# Nanobody designs against Synergistales PurS

The starting design was a 118-residue nanobody (VHH) modelled against PurS, a subunit of phosphoribosylformylglycinamidine synthase from Synergistales. It sat across an acidic helix, the largely hydrophobic loop after it and the following strand.

Target sequence: MLRHVHVFVQLKEGVLDIQGKTVANSLVSLGHDSLGSAKVGKYIQLWIEADSAAGARKEAEQMCDDLLVNPIIEQYRIEVEGE

Starting design: QVQLQESGGGLVQAGGSLRLSCAASAATFSIRWMGWYRQAPGKERAAAAAASTRGRTVAADSVKGRFTISRDNAKNTVYLQMNSLKPEDTAVYYCAAFNIDPRSDAYWGQGTQVTVSS

Predicted structure:
């Protein structure tokens, strides 16, 4: 069964988010004075052949380890459809 | 519970080399990353390098090209080869075992002192 998996990747607390600072500064310049800060991450969608949601999650975790996430500056959250 | 044993720290002249080792005292098959963090006096602990059970390695920009991490899965051991050492590398080096998922607990060693003299 092809399972839809959502991977949300963001910088760890304390890591400088240059994109987030640029976005925030631009939005304030456009009049959004109530904005305090912004953070920019990656959203990755995966369609994984798996017999269970738990199996799909485990495969996605390995993909994060193997490629999608830098363990020293980033963290992630995984959501599997139907879990 | 995972316990981490660090070794290999010490005093070295600038330009010299050291090799750190960290062995896990128990099987860590659910924990897929081991690595090294360091804390210099008056600074926050920062990542230096890490290796996965599947052979991927990463390193902070500040140590790329000088530090090489390797891993022996059969021994549950990681090694940090530190070459071209600078006084700025002086820190307590901590071994860590972790997963990237922030819900997972990380395990830490007691730390080993590396001092680089000019």
């Amino acid at each position: 069964m092809l399972r839809h998996v959502h991977v949300f990747v963001q910088l760890k607390e304390g890591v400088l988010d240059i994109q987030g600072k640029t976005v925030a500064n631009s939005l304030v310049s456009l009049g959004h004075d109530s904005l305090g800060s912004a953070k920019v991450g990656k959203y990755i969608q995966l369609w994984i052949e798996a017999d269970s949601a738990a199996g799909a999650r485990k495969e996605a975790e390995q993909m994060c380890d193997d490629l999608l996430v830098n363990p020293i500056i980033e963290q992630y959250r995984i959501e599997v459809e139907g879990e | 519970q995972v316990q981490l044993q660090e070794s290999g720290g010490g005093l070295v002249q600038a330009g010299g080399s050291l090799r750190l080792s960290c062995a896990a005292s128990a099987a860590t098959f659910s924990i897929r990353w081991m690595g090294w963090y360091r804390q210099a006096p008056g600074k926050e602990r920062a990542a230096a390098a890490a290796a996965s059970t599947r052979g991927r390695t990463v390193a902070a920009d500040s140590v790329k090209g000088r530090f090489t991490i390797s891993r022996d899965n059969a021994k549950n051991t990681v090694y940090l080869q530190m070459n071209s050492l600078k006084p700025e590398d002086t820190a307590v080096y901590y071994c860590a075992a972790f997963n990237i998922d922030p819900r997972s607990d990380a395990y830490w060693g007691q730390g080993t002192q590396v001092t680089v003299s000019s």

Residues are numbered sequentially along each chain, not by an antibody scheme. On the helix, binder Arg32 and Trp33 engaged target Asp65, while binder Arg54 formed a salt bridge with target Asp66. Binder Arg56 hydrogen-bonded to the target backbone at Asp65 and Val69. Binder Ala47, Val58 and Phe98 gathered around the target's loop residues Pro71 and Ile72, and CDR3 residues Ile100 to Pro102 lay against its strand at Gln75 and Tyr76.

All structures and outcomes here came from computing and comparing predicted interfaces, not from measurement. Each design was built on the best one so far, called the baseline.

## Thr28→Ile and Ile100→Leu

The variant with Thr28→Ile and Ile100→Leu was predicted to bind more strongly than the starting design. Leu100 kept the hydrophobic contacts with target Val69, Pro71 and Tyr76, left Gln75, and gained a backbone-to-backbone hydrogen bond with Tyr76. Moving the side-chain branch away from the backbone may have eased this pairing.

Elsewhere, binder Tyr37 gained a hydrogen bond to target Lys12, binder Ala50 replaced Phe98 against target Pro71, and binder Arg54 lost a hydrogen bond to target Gln62. Position 28 in CDR1 made no lasting contact, though its effect was not isolated. Both changes were kept.

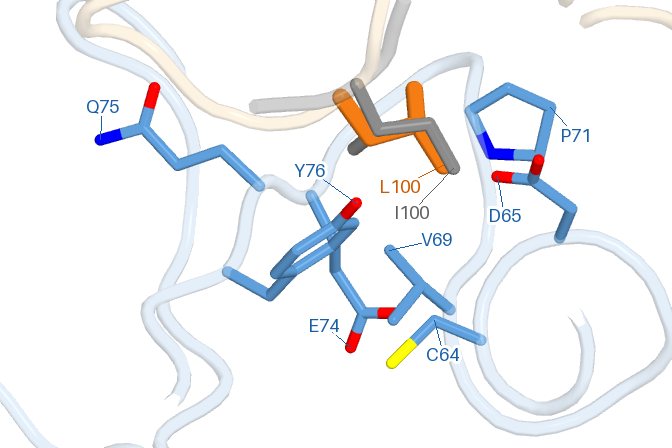
Ile100→Leu beside target Val69, Pro71 and Tyr76, with the old side chain gray, the new one orange and target residues blue. These views use one predicted model apiece and draw its polar contacts as dashes; the text counts only contacts that most of the models share.

## Arg32→Leu, Arg56→His and Leu100→Tyr

Against the baseline, Arg32→Leu, Arg56→His and Leu100→Tyr gave far weaker predicted binding. The variant could not be placed reliably, so its contacts were unknown. In the baseline, Arg32 had formed salt bridges with target Glu61 and Asp65 and a hydrogen bond with Tyr76, none of which a leucine side chain can supply.

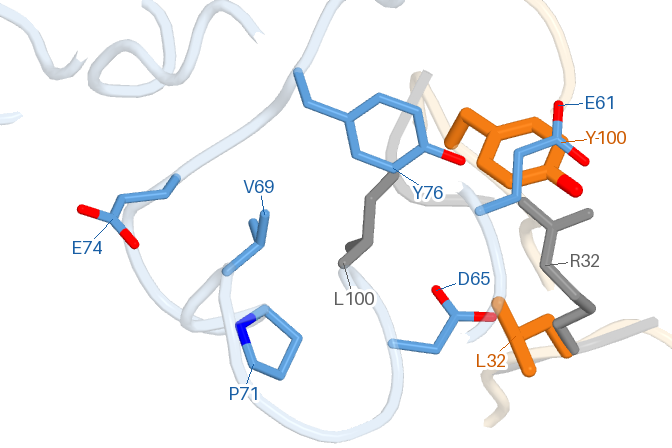
Leu100→Tyr and Arg32→Leu, overlaid on the baseline pose near target Glu61, Asp65 and Tyr76.

## Arg56→Thr and Val58→Ile

Carrying Arg56→Thr and Val58→Ile, the binder formed a much weaker modelled interaction than the baseline. No dependable pose emerged. Threonine was probably too short to reach the target backbone as Arg56 had, and isoleucine may have crowded CDR2 against target Pro71 and Ile72.

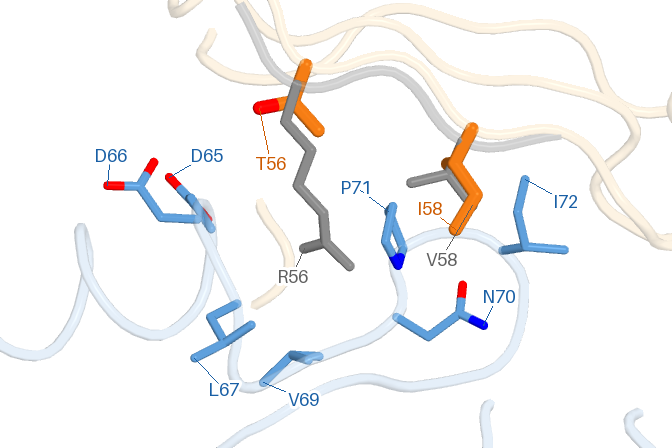
Arg56→Thr and Val58→Ile with target Asp65, Val69, Pro71 and Ile72.

## Phe98→Leu, Leu100→Lys and Pro102→Trp

Phe98→Leu, Leu100→Lys and Pro102→Trp left the nanobody a far weaker predicted binder. Lys100 lost leucine's hold on target Val69 and Pro71 and its backbone bond to Tyr76, suggesting that a long, charged chain suited this patch poorly. Leu98 only grazed target Pro71, and Trp102, despite its size, only brushed target Gln75 and Tyr76.

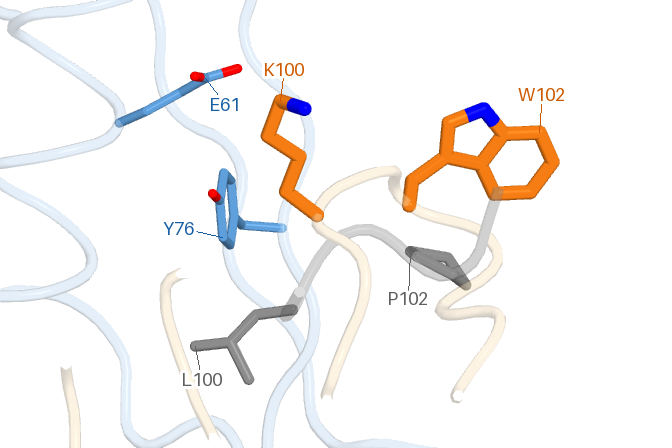
Leu100→Lys and Pro102→Trp near target Glu61 and Tyr76, with the old binder overlaid on the new pose.

## Phe98→Tyr and Asp101→Ser

The variant with Phe98→Tyr and Asp101→Ser was expected to bind more weakly than the baseline. Tyr98 stayed at the fringe of target Lys12 and Pro71, its hydroxyl gaining no bond to the target. Ser101 gave up most of aspartate's contact with target Tyr76, a possible cost of the shorter side chain.

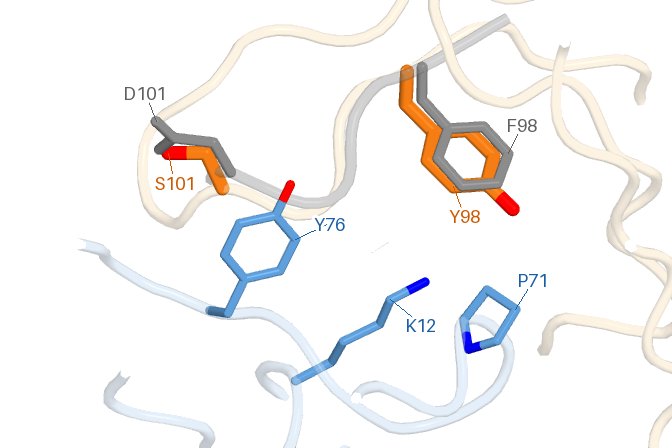
Phe98→Tyr and Asp101→Ser with target Lys12, Pro71 and Tyr76.

## Thr53→Ser and Pro102→Asn

Compared with the baseline, Thr53→Ser with Pro102→Asn was computed to bind more strongly. Asn102 still rested against target Gln75 and added a backbone hydrogen bond with target Tyr76. Proline lacks an amide hydrogen and restricts the backbone, so replacing it plausibly extended CDR3's pairing with the strand. Position 53 in CDR2 had no stable contact before or after. Both changes entered the baseline.

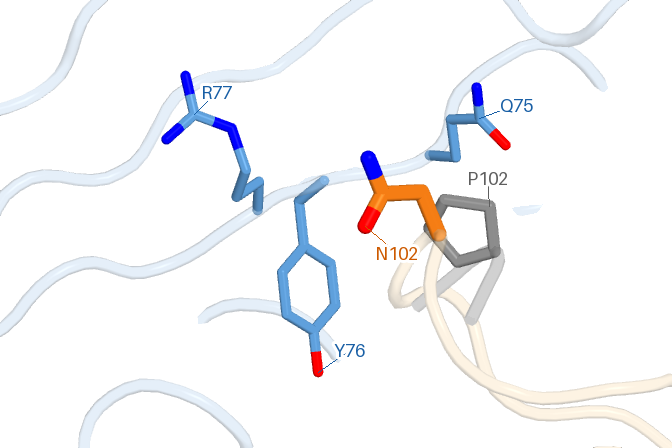
Pro102→Asn beside target Gln75, Tyr76 and Arg77.

## Arg54→Asn, Arg56→His and Val58→Tyr

With Arg54→Asn, Arg56→His and Val58→Tyr, the binder's predicted interaction was far weaker than the baseline's. Its placement was uncertain. The changes stripped CDR2 of the arginines beside target Asp66 and put a large ring where valine had met target Pro71 and Ile72. Either could have been costly.

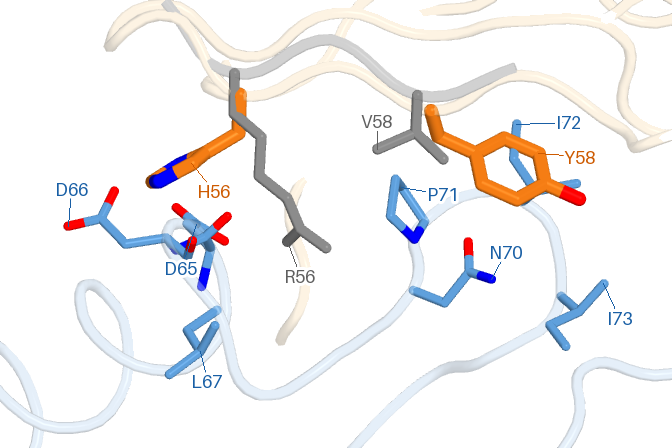
Arg56→His and Val58→Tyr, overlaid on the baseline pose near target Asp66, Pro71 and Ile72.

## Val58→Leu, Phe98→Trp and Leu100→Gly

Val58→Leu, Phe98→Trp and Leu100→Gly made the nanobody a much weaker binder in the model. Leu58 additionally reached target Asn70, and Trp98 settled against target Pro71. Gly100, however, lost the contacts with target Val69 and Pro71 and the backbone bond to Tyr76. Added bulk elsewhere apparently could not replace that anchor.

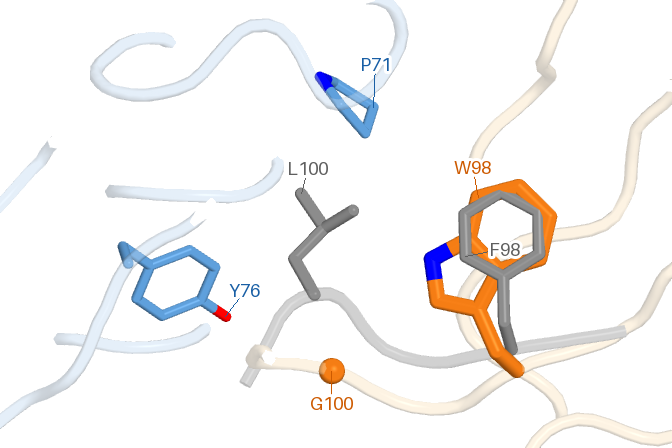
Leu100→Gly and Phe98→Trp near target Pro71 and Tyr76, with the old binder overlaid on the new pose.

## Arg32→Gly, Ala50→Leu and Arg54→Asn

The variant with Arg32→Gly, Ala50→Leu and Arg54→Asn was predicted to bind far more weakly than the baseline. It yielded no trustworthy structure of the complex. Removing the arginines paired with target Asp65 and Asp66 probably cost attraction to the helix, although enlarging Ala50 beside target Pro71 may have contributed.

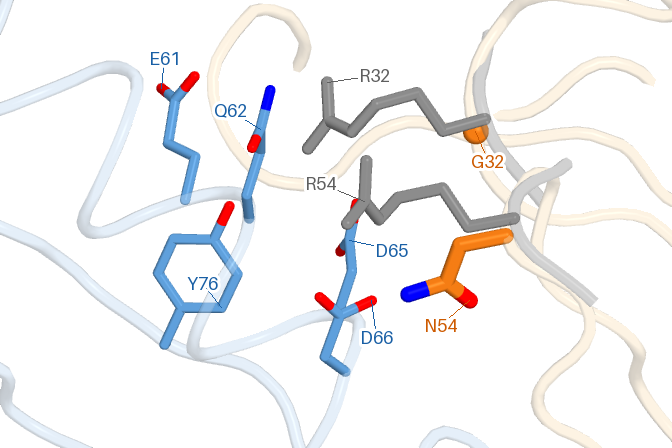
Arg54→Asn and Arg32→Gly, overlaid on the baseline pose near target Asp65 and Asp66.

## Asp101→Asn and Arg103→Thr

Set against the baseline, Asp101→Asn with Arg103→Thr came out weaker in predicted binding. Asn101 lay against target Tyr76 as aspartate had, and neither residue at binder position 103 held a steady contact. The pair removed opposite charges from CDR3, but the contacts did not explain the decline.

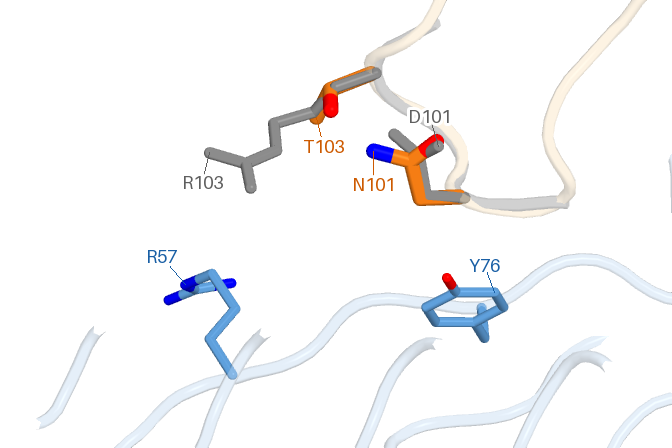
Asp101→Asn and Arg103→Thr with target Arg57 and Tyr76.

## Phe29→Ser, Phe98→Trp and Leu100→Ser

Bearing Phe29→Ser, Phe98→Trp and Leu100→Ser, the binder formed a weaker computed interaction than the baseline. Ser100 preserved the backbone bond with target Tyr76 but no longer covered Val69 or Pro71. Trp98 met target Pro71 and hydrogen-bonded to its backbone, perhaps compensating in part. Position 29 in CDR1 remained off the interface.

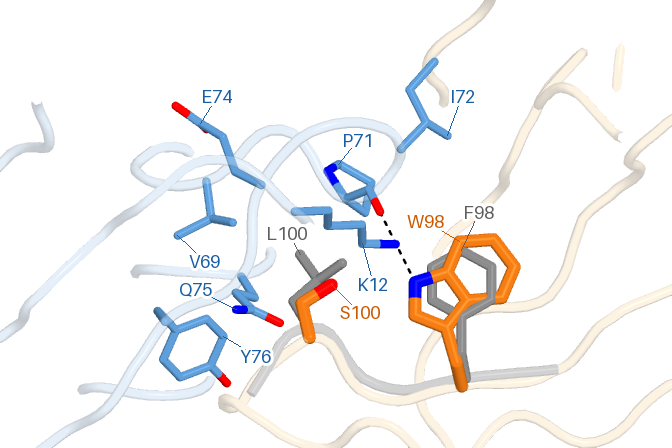
Leu100→Ser and Phe98→Trp with target Val69, Pro71 and Tyr76.

## Arg32→Ser, Leu100→Met and Asp101→Asn

Arg32→Ser, Leu100→Met and Asp101→Asn left a far weaker predicted binder. Ser32 lost the salt bridge to target Asp65 and the hydrogen bond to Tyr76. Met100 covered the hydrophobic patch but lacked the backbone bond to target Tyr76, while Asn101 stayed against that residue. Binder Tyr37 also released target Lys12, so lost polar contacts offered a likely explanation.

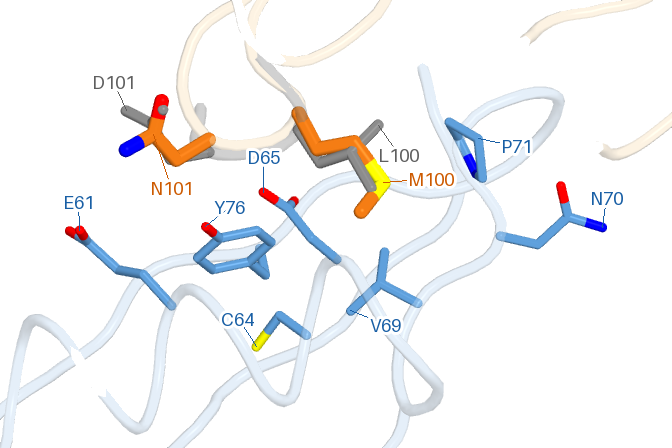
Leu100→Met and Asp101→Asn with target Asp65, Val69, Pro71 and Tyr76.

## Ala59→Gly and Leu100→Glu

The variant with Ala59→Gly and Leu100→Glu was expected to bind much more weakly than the baseline. Glu100 kept the backbone bond and gained a salt bridge with target Lys12, but stopped packing against Val69 and Tyr76. The ion pair may not have repaid the cost of shielding a charge from water. Gly59 skimmed target Ile72 as alanine had, though it could have loosened CDR2.

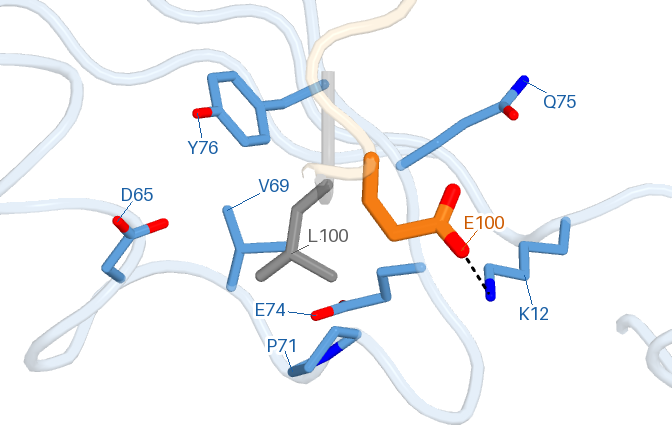
Leu100→Glu with target Lys12, Val69, Pro71 and Tyr76.

## Val58→Tyr and Leu100→Met

Relative to the baseline, modelled binding with Val58→Tyr and Leu100→Met was far weaker. Both residues retained their predecessors' contacts, and Met100 added target Asp65. However, binder Tyr37 lost its bond to target Lys12, and binder Ala50 left target Pro71. The longer side chains may have propped the neighbouring surfaces apart.

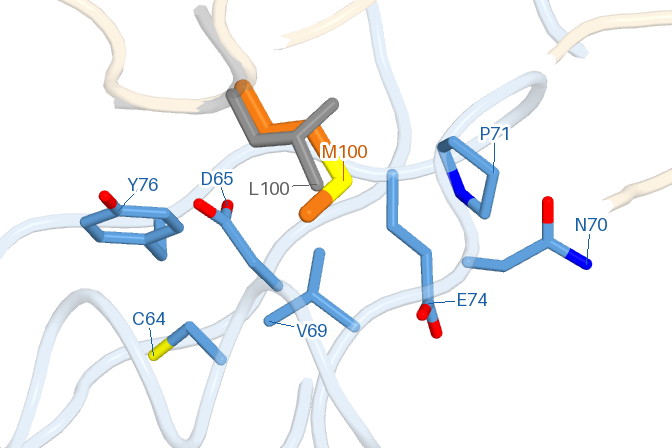
Leu100→Met with target Asp65, Val69, Pro71 and Tyr76.

## Leu100→Ser, Asn102→Thr and Ala106→Asp

Carrying Leu100→Ser, Asn102→Thr and Ala106→Asp, the binder made a weaker predicted interaction than the baseline. Ser100 and Thr102 maintained the backbone pairing with target Tyr76, and Asp106 made no lasting contact. Serine also hydrogen-bonded to the backbone of target Pro71, but lost Val69, again suggesting that leucine's hydrophobic reach mattered.

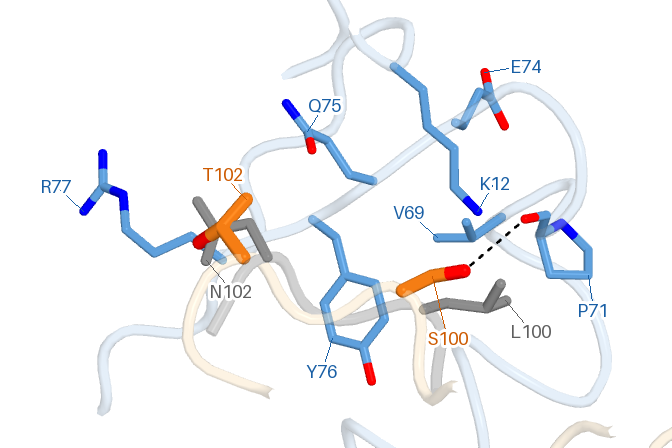
Leu100→Ser and Asn102→Thr with target Val69, Pro71, Gln75 and Tyr76.

## Val58→Ile and Phe98→Leu

Val58→Ile and Phe98→Leu left the nanobody a far weaker binder by prediction. Ile58 touched target Pro71 and Ile72 as valine had, Leu98 lost phenylalanine's marginal contacts, and binder Arg56 slipped off target Leu67. These modest shifts did not readily explain so large a drop.

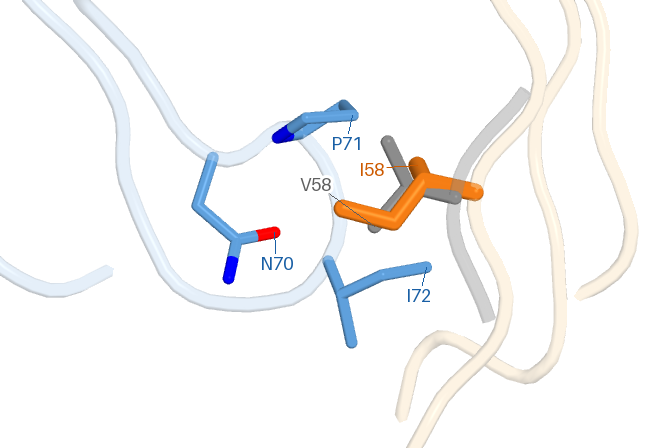
Val58→Ile beside target Asn70, Pro71 and Ile72.

## Asp101→Asn, Arg103→Thr and Ala106→Thr

The variant with Asp101→Asn, Arg103→Thr and Ala106→Thr was predicted to bind more strongly than the baseline. Asn101 stayed against target Tyr76 and hydrogen-bonded to target Glu61, for which an amide is a better partner than another carboxylate. Thr103 gained a hydrogen bond to target Gln75.

Without Ala106→Thr, the same pair had formed neither bond and had fared worse. Thr106 thus made the difference in this combination despite having no steady target contact, perhaps by reshaping CDR3. All three changes were kept.

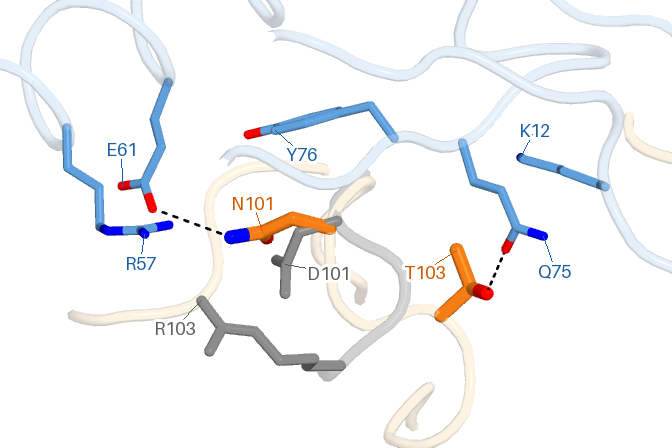
Asp101→Asn and Arg103→Thr with target Glu61, Gln75 and Tyr76.

## Ala50→Leu, Val58→Leu and Leu100→Trp

Against the new baseline, Ala50→Leu, Val58→Leu and Leu100→Trp gave much weaker computed binding. The leucines touched more of the target loop, but Trp100 lost target Val69, Pro71 and the backbone bond to Tyr76. The hydrogen bonds to target Lys12 and Glu61 also disappeared, consistent with excess bulk displacing the binder.

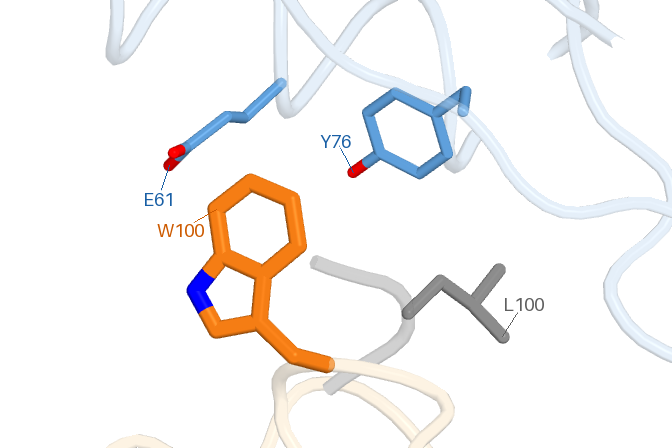
Leu100→Trp near target Glu61 and Tyr76, with the old binder overlaid on the new pose.

## The resulting design

The best design combined Thr28→Ile, Thr53→Ser, Ile100→Leu, Asp101→Asn, Pro102→Asn, Arg103→Thr and Ala106→Thr. It was predicted to bind far more strongly than the start, with a confidently modelled interface.

Final sequence: QVQLQESGGGLVQAGGSLRLSCAASAAIFSIRWMGWYRQAPGKERAAAAAASSRGRTVAADSVKGRFTISRDNAKNTVYLQMNSLKPEDTAVYYCAAFNLNNTSDTYWGQGTQVTVSS

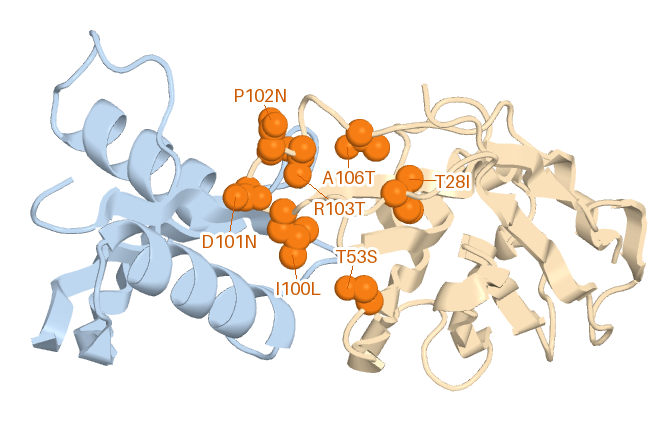
The whole final complex, with the target pale blue, the binder pale orange and side chains that differ from the start as orange spheres.

## What the predictions favored

At the target's acidic helix, the predictions favored long, positive side chains: binder Arg32 against target Asp65, Arg54 against target Asp66, and Arg56 reaching the target backbone. Every design that replaced one fared far worse, though always alongside other changes. Binder Trp33 and Tyr37, never varied, supplied hydrogen bonds to target Asp65 and Lys12 respectively.

Around target Pro71 and Ile72, they favored the compact hydrophobic surface of binder Ala47, Ala50 and Val58. Every design that enlarged position 50 or 58, or replaced the lightly contacting Phe98, lost ground, although none isolated those changes.

Along the target strand, they favored binder Leu100, which combined hydrophobic contact with backbone pairing to target Tyr76, followed by neutral polar residues at 101 to 103. Binder Asn101 and Thr103 helped only with Thr106 present, and Asn102's earlier contacts were not evident in the final interface. The predictions argued against removing the helix-facing arginines, crowding the target loop, or putting a charged, tiny, aromatic or longer side chain at binder position 100.